# Single changes in a nanobody modelled against a Prevotella DUF3781 protein

The nanobody covers a surface of the Prevotella DUF3781 domain-containing protein where a helical face meets neighbouring loops and strands, mixing hydrophobic side chains with acidic ones. All structures and effects on binding are computed, reflecting how a prediction model judges the interface, and none is measured.

Target sequence: MIIEKLCYTELVYDRINRKLGLHLSPHEIESFVSEIIESTDDAHIQKRGKNYYVTNDAAHVRIRVNSFKYGVITVDII

Starting nanobody: QVQLQESGGGLVQAGGSLRLSCTTSGLLRGILNVSWFRQAPGEEREFVGAIRLLRGSTDYADSVKGRFTISRDNAKNTFYLQMNSLKTEDTAVYYCAAGVGSRIRTPESYSYWGQGTQVTVSS

Here is the predicted structure of the unmutated complex.
């Protein structure tokens, strides 16, 4: 499962907060990312190049995860 | 930033009904849960109920289960708390809150809070 392999750098927490316009703690961000991935059907998880794109229309977000090390790259609002 | 504004509070007789509104402004994107809490003077904030936005499921405190219902109107960016069969012990300031934490009954799971609306239930 992608969730079990996820890793986070210190810089990504700040990036995600800036993208979402929120002030979440690292633990809250990890919970948010896990909830989005868990609630997203596999059909909406696409590998493009070096990254997985997890697209959740109900939450209006897309999460990018590096496919080699499963590092969370960013969260985009869609 | 998510901004929350409660309205609809007031004075109501026991056994009556009241509907509270929580109007959201700004970006709801990245928000997973919306909840209602209440606080009587000298007490801690008490969980009333929550709605999980991704699944639409609701959860309620035992003290209000069967009497209170949370609903959402996406067109108006508004969440509602319908309160039926009101009791004097329901008297409190009611707050709506929004957040992403998985523990939906805990105030620490919510990053944004409204200013509150007073509900007073008279006998």
């Amino acid at each position: 499962m992608i969730i079990e392999k996820l890793c986070y750098t210190e810089l990504v927490y700040d990036r995600i907060n800036r993208k979402l316009g929120l002030h979440l703690s690292p633990h809250e961000i990890e919970s948010f990312v896990s909830e989005i991935i868990e609630s997203t059907d596999d059909a909406h998880i696409q590998k493009r190049g070096k990254n997985y794109y997890v697209t959740n229309d109900a939450a209006h977000v897309r999460i990018r995860v590096n496919s080699f090390k499963y590092g969370v790259i960013t969260v985009d609002i869609i | 930033q998510v901004q929350l504004q409660e309205s609809g509070g007031g004075l109501v007789q026991a056994g009556g009904s009241l509907r509270l509104s929580c109007t959201t402004s700004g970006l709801l994107r990245g928000i997973l849960n919306v909840s209602w809490f209440r606080q009587a003077p000298g007490e801690e904030r008490e969980f009333v109920g929550a709605i999980r936005l991704l699944r639409g499921s609701t959860d309620y405190a035992d003290s209000v289960k069967g009497r209170f219902t949370i609903s959402r109107d996406n067109a108006k960016n508004t969440f509602y708390l319908q309160m039926n069969s009101l009791k004097t012990e329901d008297t409190a300031v009611y707050y709506c809150a929004a957040g992403v934490g998985s523990r939906i009954r805990t105030p620490e799971s919510y990053s944004y809070w409204g200013q509150g609306t007073q509900v007073t239930v008279s006998s």

Residues are numbered sequentially along each chain, without an antibody numbering scheme. At the outset, binder R29 and L32 in CDR1 touch target I77 and target F32 and E35, respectively. In CDR2, binder L54 lies against target S39, A58 and A59, and binder R55 forms a salt bridge with target E38. Binder V100 in CDR3 meets target L24 and F32. Each step changes the binder and is compared with the parent sequence, the best design up to that point.

1. R29P replaces a CDR1 arginine that rests on target I77. Predicted binding is improved, and the change is carried forward. Proline keeps the I77 contact while the pose shifts: binder G30 gains a backbone-to-backbone hydrogen bond with target A59, and binder V100 reaches target L22. The ring probably restrains the loop in a shape that suits this surface.

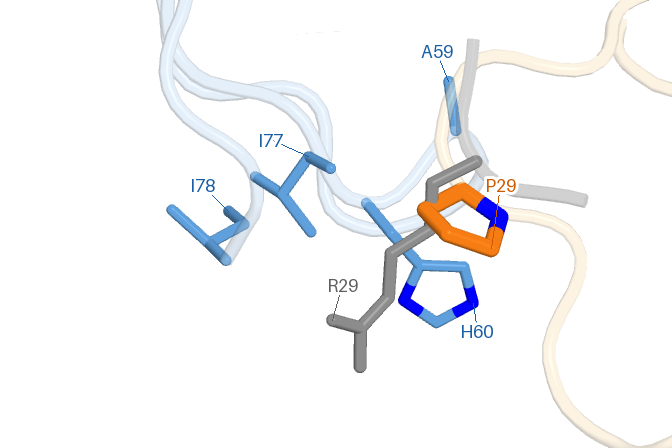
R29P near target A59, H60, I77 and I78, with the old side chain in gray, the new one in orange and target residues in blue. Dashes in these pictures mark polar contacts in a single prediction; the text goes by what most predictions agree on, which may be fewer bonds.

2. G30S adds a small polar side chain to the CDR1 glycine whose backbone bonds to target A59. The variant ranks far worse and is set aside. No reliable pose emerges, so its contacts cannot be read. Even serine may be too large for this close approach.

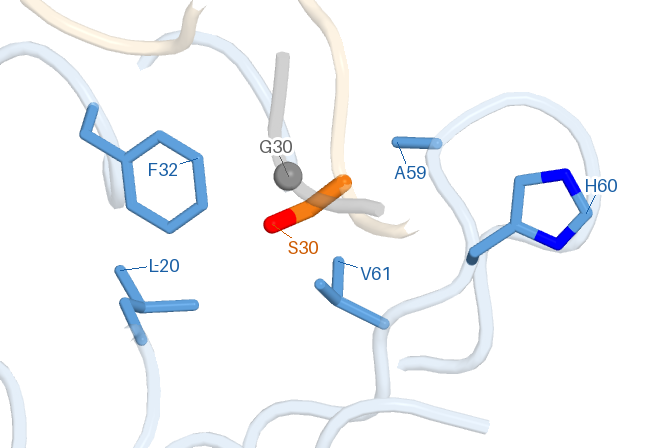
G30S near target L20, F32, A59, H60 and V61.

3. G30N puts asparagine at the same glycine, the backbone partner of target A59. The modelled interface deteriorates sharply, and glycine stays. Again the binder cannot be placed with confidence. Asparagine often tolerates backbone angles typical of glycine, so lack of room may matter as well as loop shape.

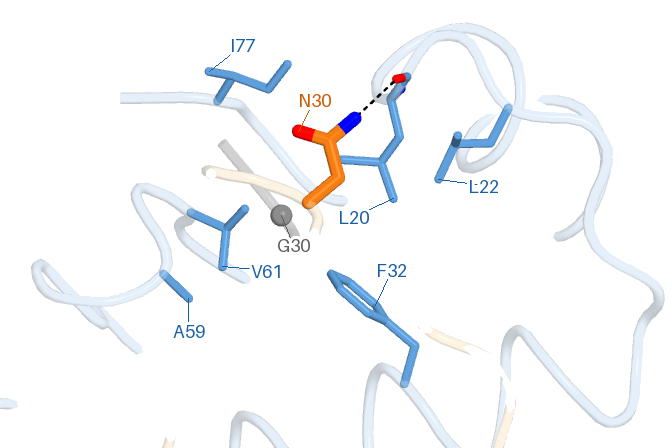
G30N near target L20, L22, F32, A59, V61 and I77.

4. V100A trims the CDR3 valine that contacts target L22, L24 and F32. Predicted binding is greatly improved, and this becomes the parent sequence. Alanine retains only the L24 contact, but binder S102 gains a backbone hydrogen bond to target E28, and binder L54 reaches target E35. The smaller residue plausibly lets the loops settle more closely against the helix.

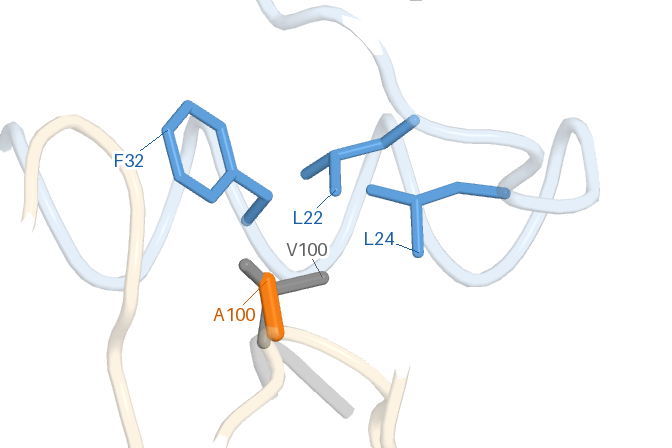
V100A near target L22, L24 and F32.

5. L54P alters the CDR2 leucine that now spans target E35, I36, S39, A58 and A59. It ranks far worse and is dropped. Proline touches only A58. Also lost are the binder R55 salt bridge to target E38, the binder A100 contact with target L24 and the binder S102 bond to target E28. A short, rigid residue here seems to unseat CDR3 as well as CDR2.

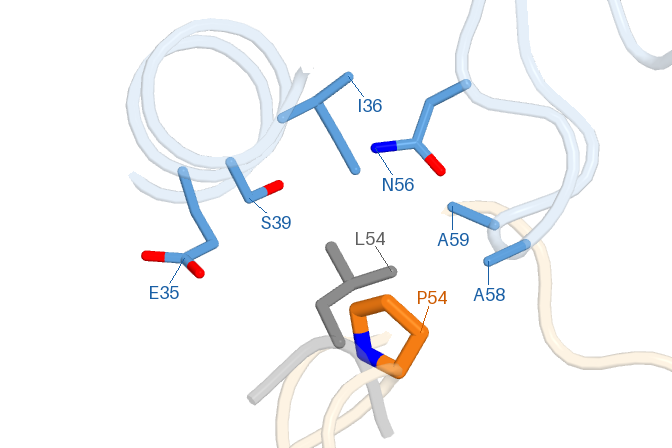
L54P near target E35, I36, S39, N56, A58 and A59.

6. L32V shortens the CDR1 leucine lying on target F32 and E35. Predicted binding is strongly reduced, so leucine is retained. Valine still meets F32 but no longer E35, suggesting that leucine's extra length is needed to cover this part of the helix.

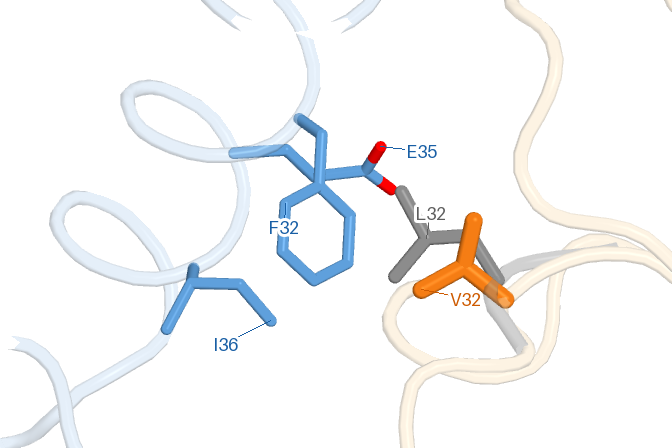
L32V near target F32, E35 and I36.

7. G30L places a hydrophobic side chain on the glycine that hydrogen bonds to target A59. The modelled interface deteriorates greatly, and the parent sequence stands. Leucine finds target L20, but the A59 bond disappears and binder A100 leaves target L24. Making room for the side chain apparently costs more than its packing returns.

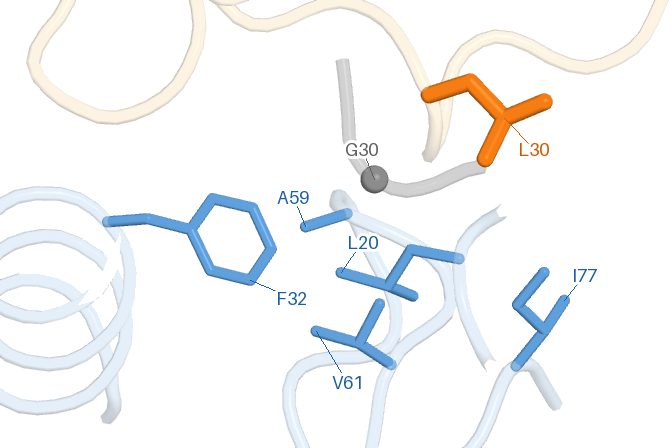
G30L near target L20, F32, A59, V61 and I77.

8. P29I exchanges the CDR1 proline on target I77 for a branched hydrophobic residue. The variant ranks worse and is not kept. Isoleucine touches target H60 as well as I77, so lost contact does not explain the result. Proline's restraint of the backbone may be what is missing.

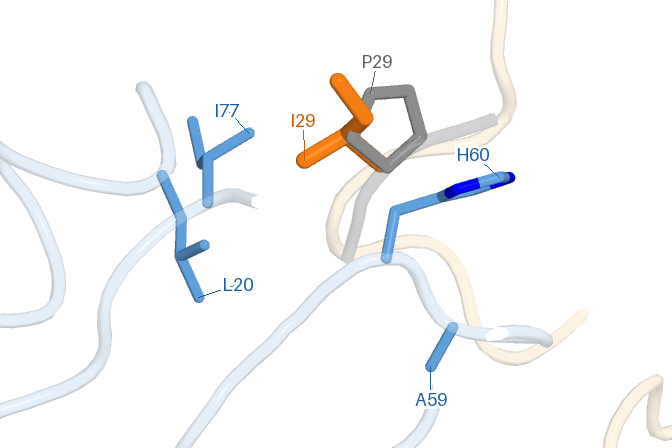
P29I near target L20, A59, H60 and I77.

9. L54Q introduces an amide in place of the CDR2 leucine on target E35, I36, S39, A58 and A59. The modelled interface improves, and the change joins the parent sequence. Glutamine lies against E35 and S39 and hydrogen bonds to target S39 and N56, while binder R55 gains a salt bridge with target E35. Satisfying these polar groups appears to outweigh the hydrophobic packing given up.

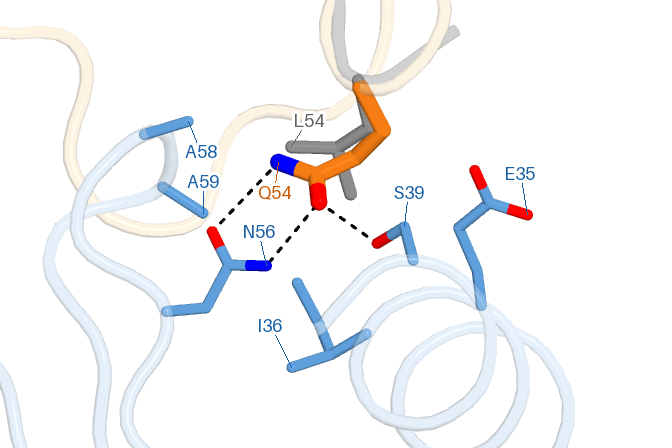
L54Q near target E35, I36, S39, N56, A58 and A59.

10. S57T adds a methyl group to a CDR2 serine that has no persistent contact with the target. Predicted binding is essentially unchanged, and serine stays. Threonine makes no lasting contact either, consistent with a position outside the interface.

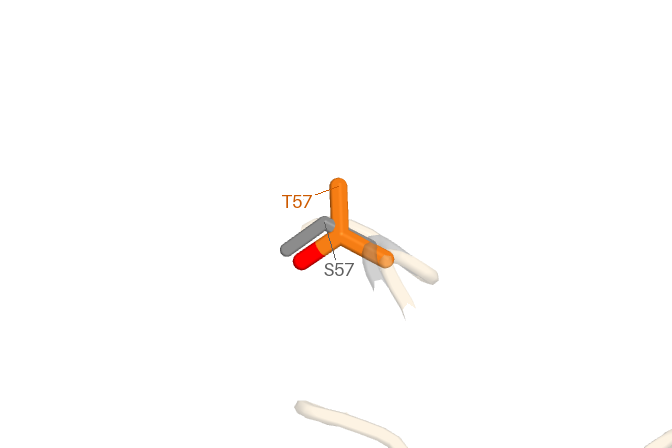
S57T, with no target residue close enough to be drawn.

11. P29Y substitutes an aromatic residue for the proline resting on target I77. Predicted binding falls steeply, and the change is discarded. Like isoleucine, tyrosine touches target H60 and I77, but binder S102 also loses its bond to target E28. Added bulk and a freer backbone may together disturb how the binder sits.

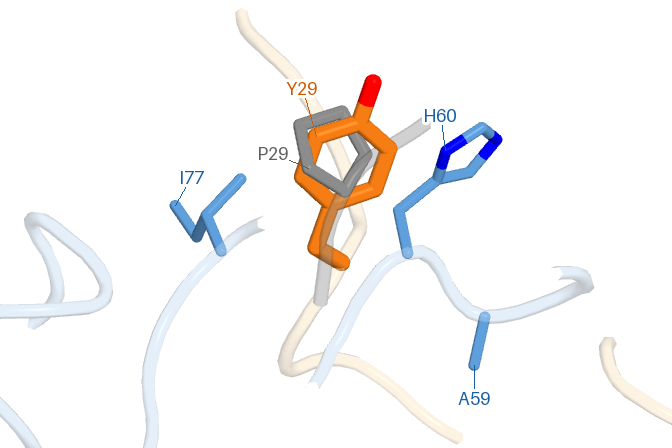
P29Y near target A59, H60 and I77.

12. L28S replaces a CDR1 leucine that only grazes target A59 and H60. The variant ranks about level with the parent sequence, which is retained. The pose shifts, with serine hydrogen bonding to the backbone of target L20 and touching target L22. Binder I31 also reaches L22, and binder A100 gains packing and a backbone hydrogen bond with target E28. In exchange, binder L27 leaves target H60, binder G30 loses its bond to target A59, and binder Q54 no longer lies on target E35. The gains and losses seem to cancel.

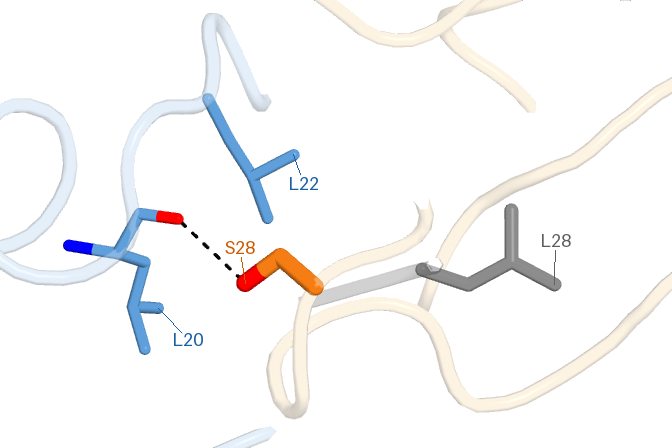
L28S near target L20 and L22, with the old binder laid onto the new pose.

13. G30R brings a long, charged side chain to the glycine paired with the backbone of target A59. The variant ranks far worse and is not adopted. The prediction yields no dependable pose. Small, polar, hydrophobic and charged replacements have all fared poorly, which points to a need for glycine's lack of a side chain or its backbone freedom.

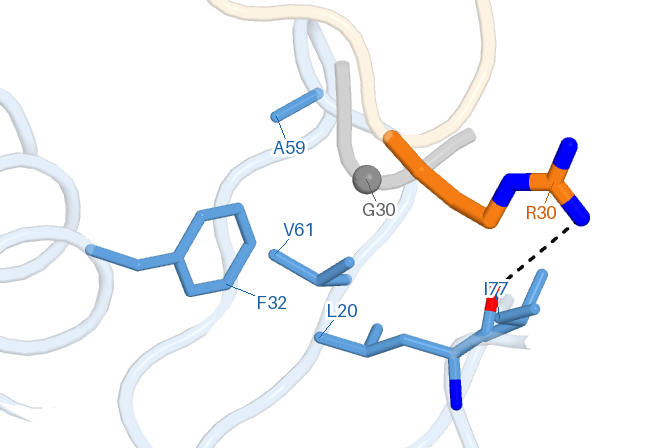
G30R near target L20, F32, A59, V61 and I77.

14. L27Q makes a polar residue of the CDR1 leucine that touches target H60. The modelled interface holds about steady, and the parent sequence keeps leucine. Glutamine makes the same contact, so this spot does not appear to require a hydrophobic side chain.

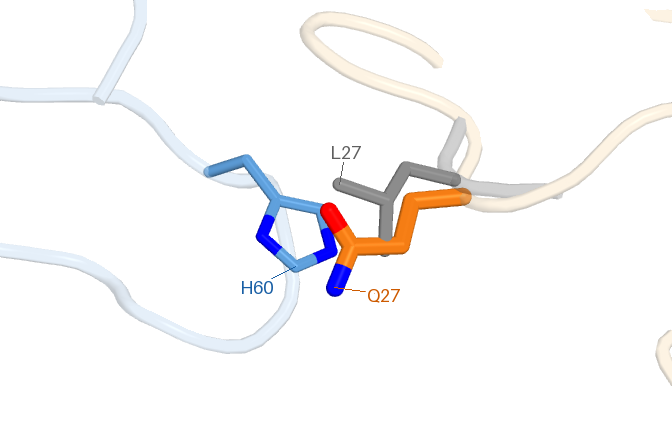
L27Q beside target H60.

15. Q54I removes the CDR2 amide that lies on target E35 and S39 and hydrogen bonds to target S39 and N56. Predicted binding is much reduced, and glutamine remains. Isoleucine touches only S39, and a new hydrogen bond from binder Y112 to the backbone of target G21 does not compensate. Isoleucine lacks the amide, and its branch next to the backbone probably also fits less well than leucine or glutamine.

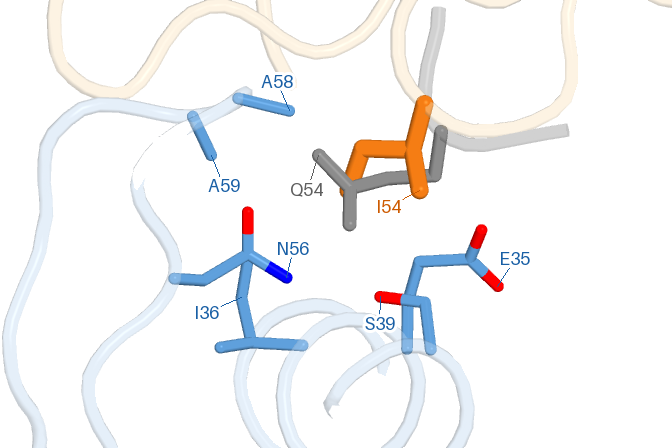
Q54I near target E35, I36, S39, N56, A58 and A59.

16. R55K swaps the CDR2 arginine that forms a salt bridge with target E35 for lysine. There is little change in rank, and arginine is kept. Lysine holds no steady contact, and binder A100 loses a contact with target F32 that it makes in the current parent sequence. The salt bridge therefore seems to contribute little, perhaps because it is exposed to solvent.

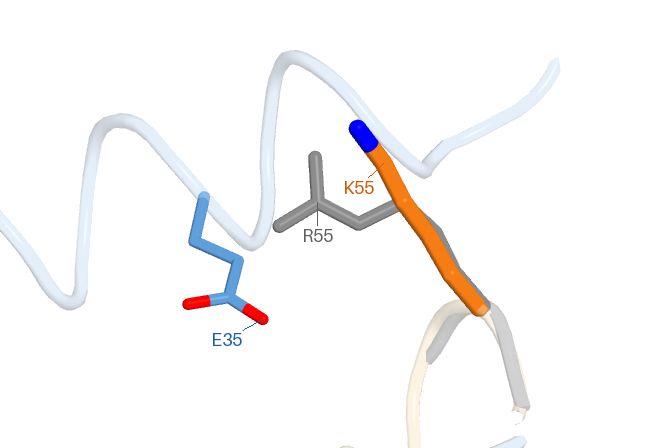
R55K beside target E35.

17. A100P puts a ring in place of the CDR3 alanine on target L24 and F32. The modelled interface deteriorates markedly, and alanine stays. Proline adds target L22 to these contacts, but binder S102 loses its bond to target E28 and binder Q54 its packing on target E35. Valine also reached L22 and lacked the E28 bond, suggesting that larger residues hold CDR3 away from the helix.

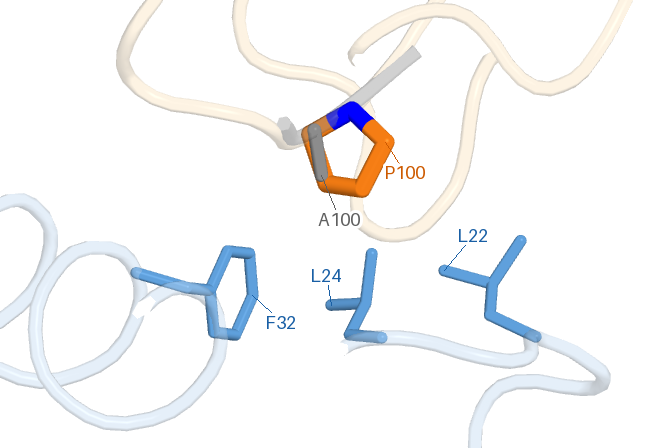
A100P near target L22, L24 and F32.

The best design overall is R29P+L54Q+V100A. It ranks far better than the starting nanobody, and its interface is predicted with confidence.

Final nanobody: QVQLQESGGGLVQAGGSLRLSCTTSGLLPGILNVSWFRQAPGEEREFVGAIRLQRGSTDYADSVKGRFTISRDNAKNTFYLQMNSLKTEDTAVYYCAAGAGSRIRTPESYSYWGQGTQVTVSS

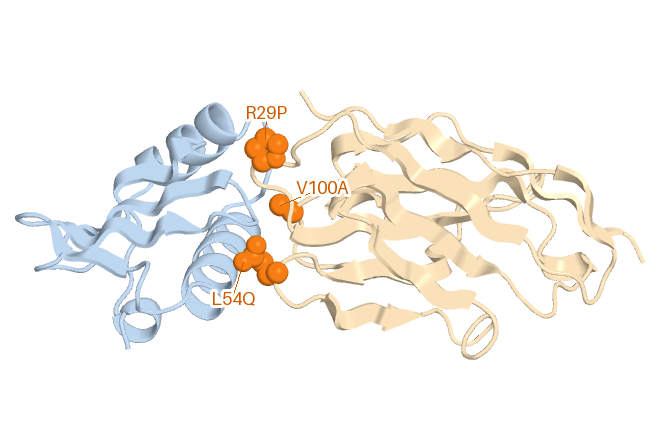
The final complex, with the target in pale blue, the binder in pale orange and side chains that differ from the start as orange spheres.

Against this target, the predictions favor a compact CDR1, with proline at binder position 29 on target I77, glycine at 30 bonded to the backbone of target A59, and leucine at 32 spanning target F32 and E35. In CDR2, they favor glutamine at 54, which offers hydrogen bonds to target S39 and N56. In CDR3, they favor a small alanine at 100 over target L24 and F32, accompanied by the binder S102 backbone bond to target E28. Binder Y112 rests on target L22, though it is not varied here. Binder positions 27, 28, 55 and 57 tolerate the single replacement tried at each. The changes to avoid are a side chain at 30, bulky residues at 29, shortening to valine at 32, proline or isoleucine at 54, and valine or proline at 100. Extra hydrophobic contact is not favored where it comes at the cost of the hydrogen bonds that appear to seat the loops.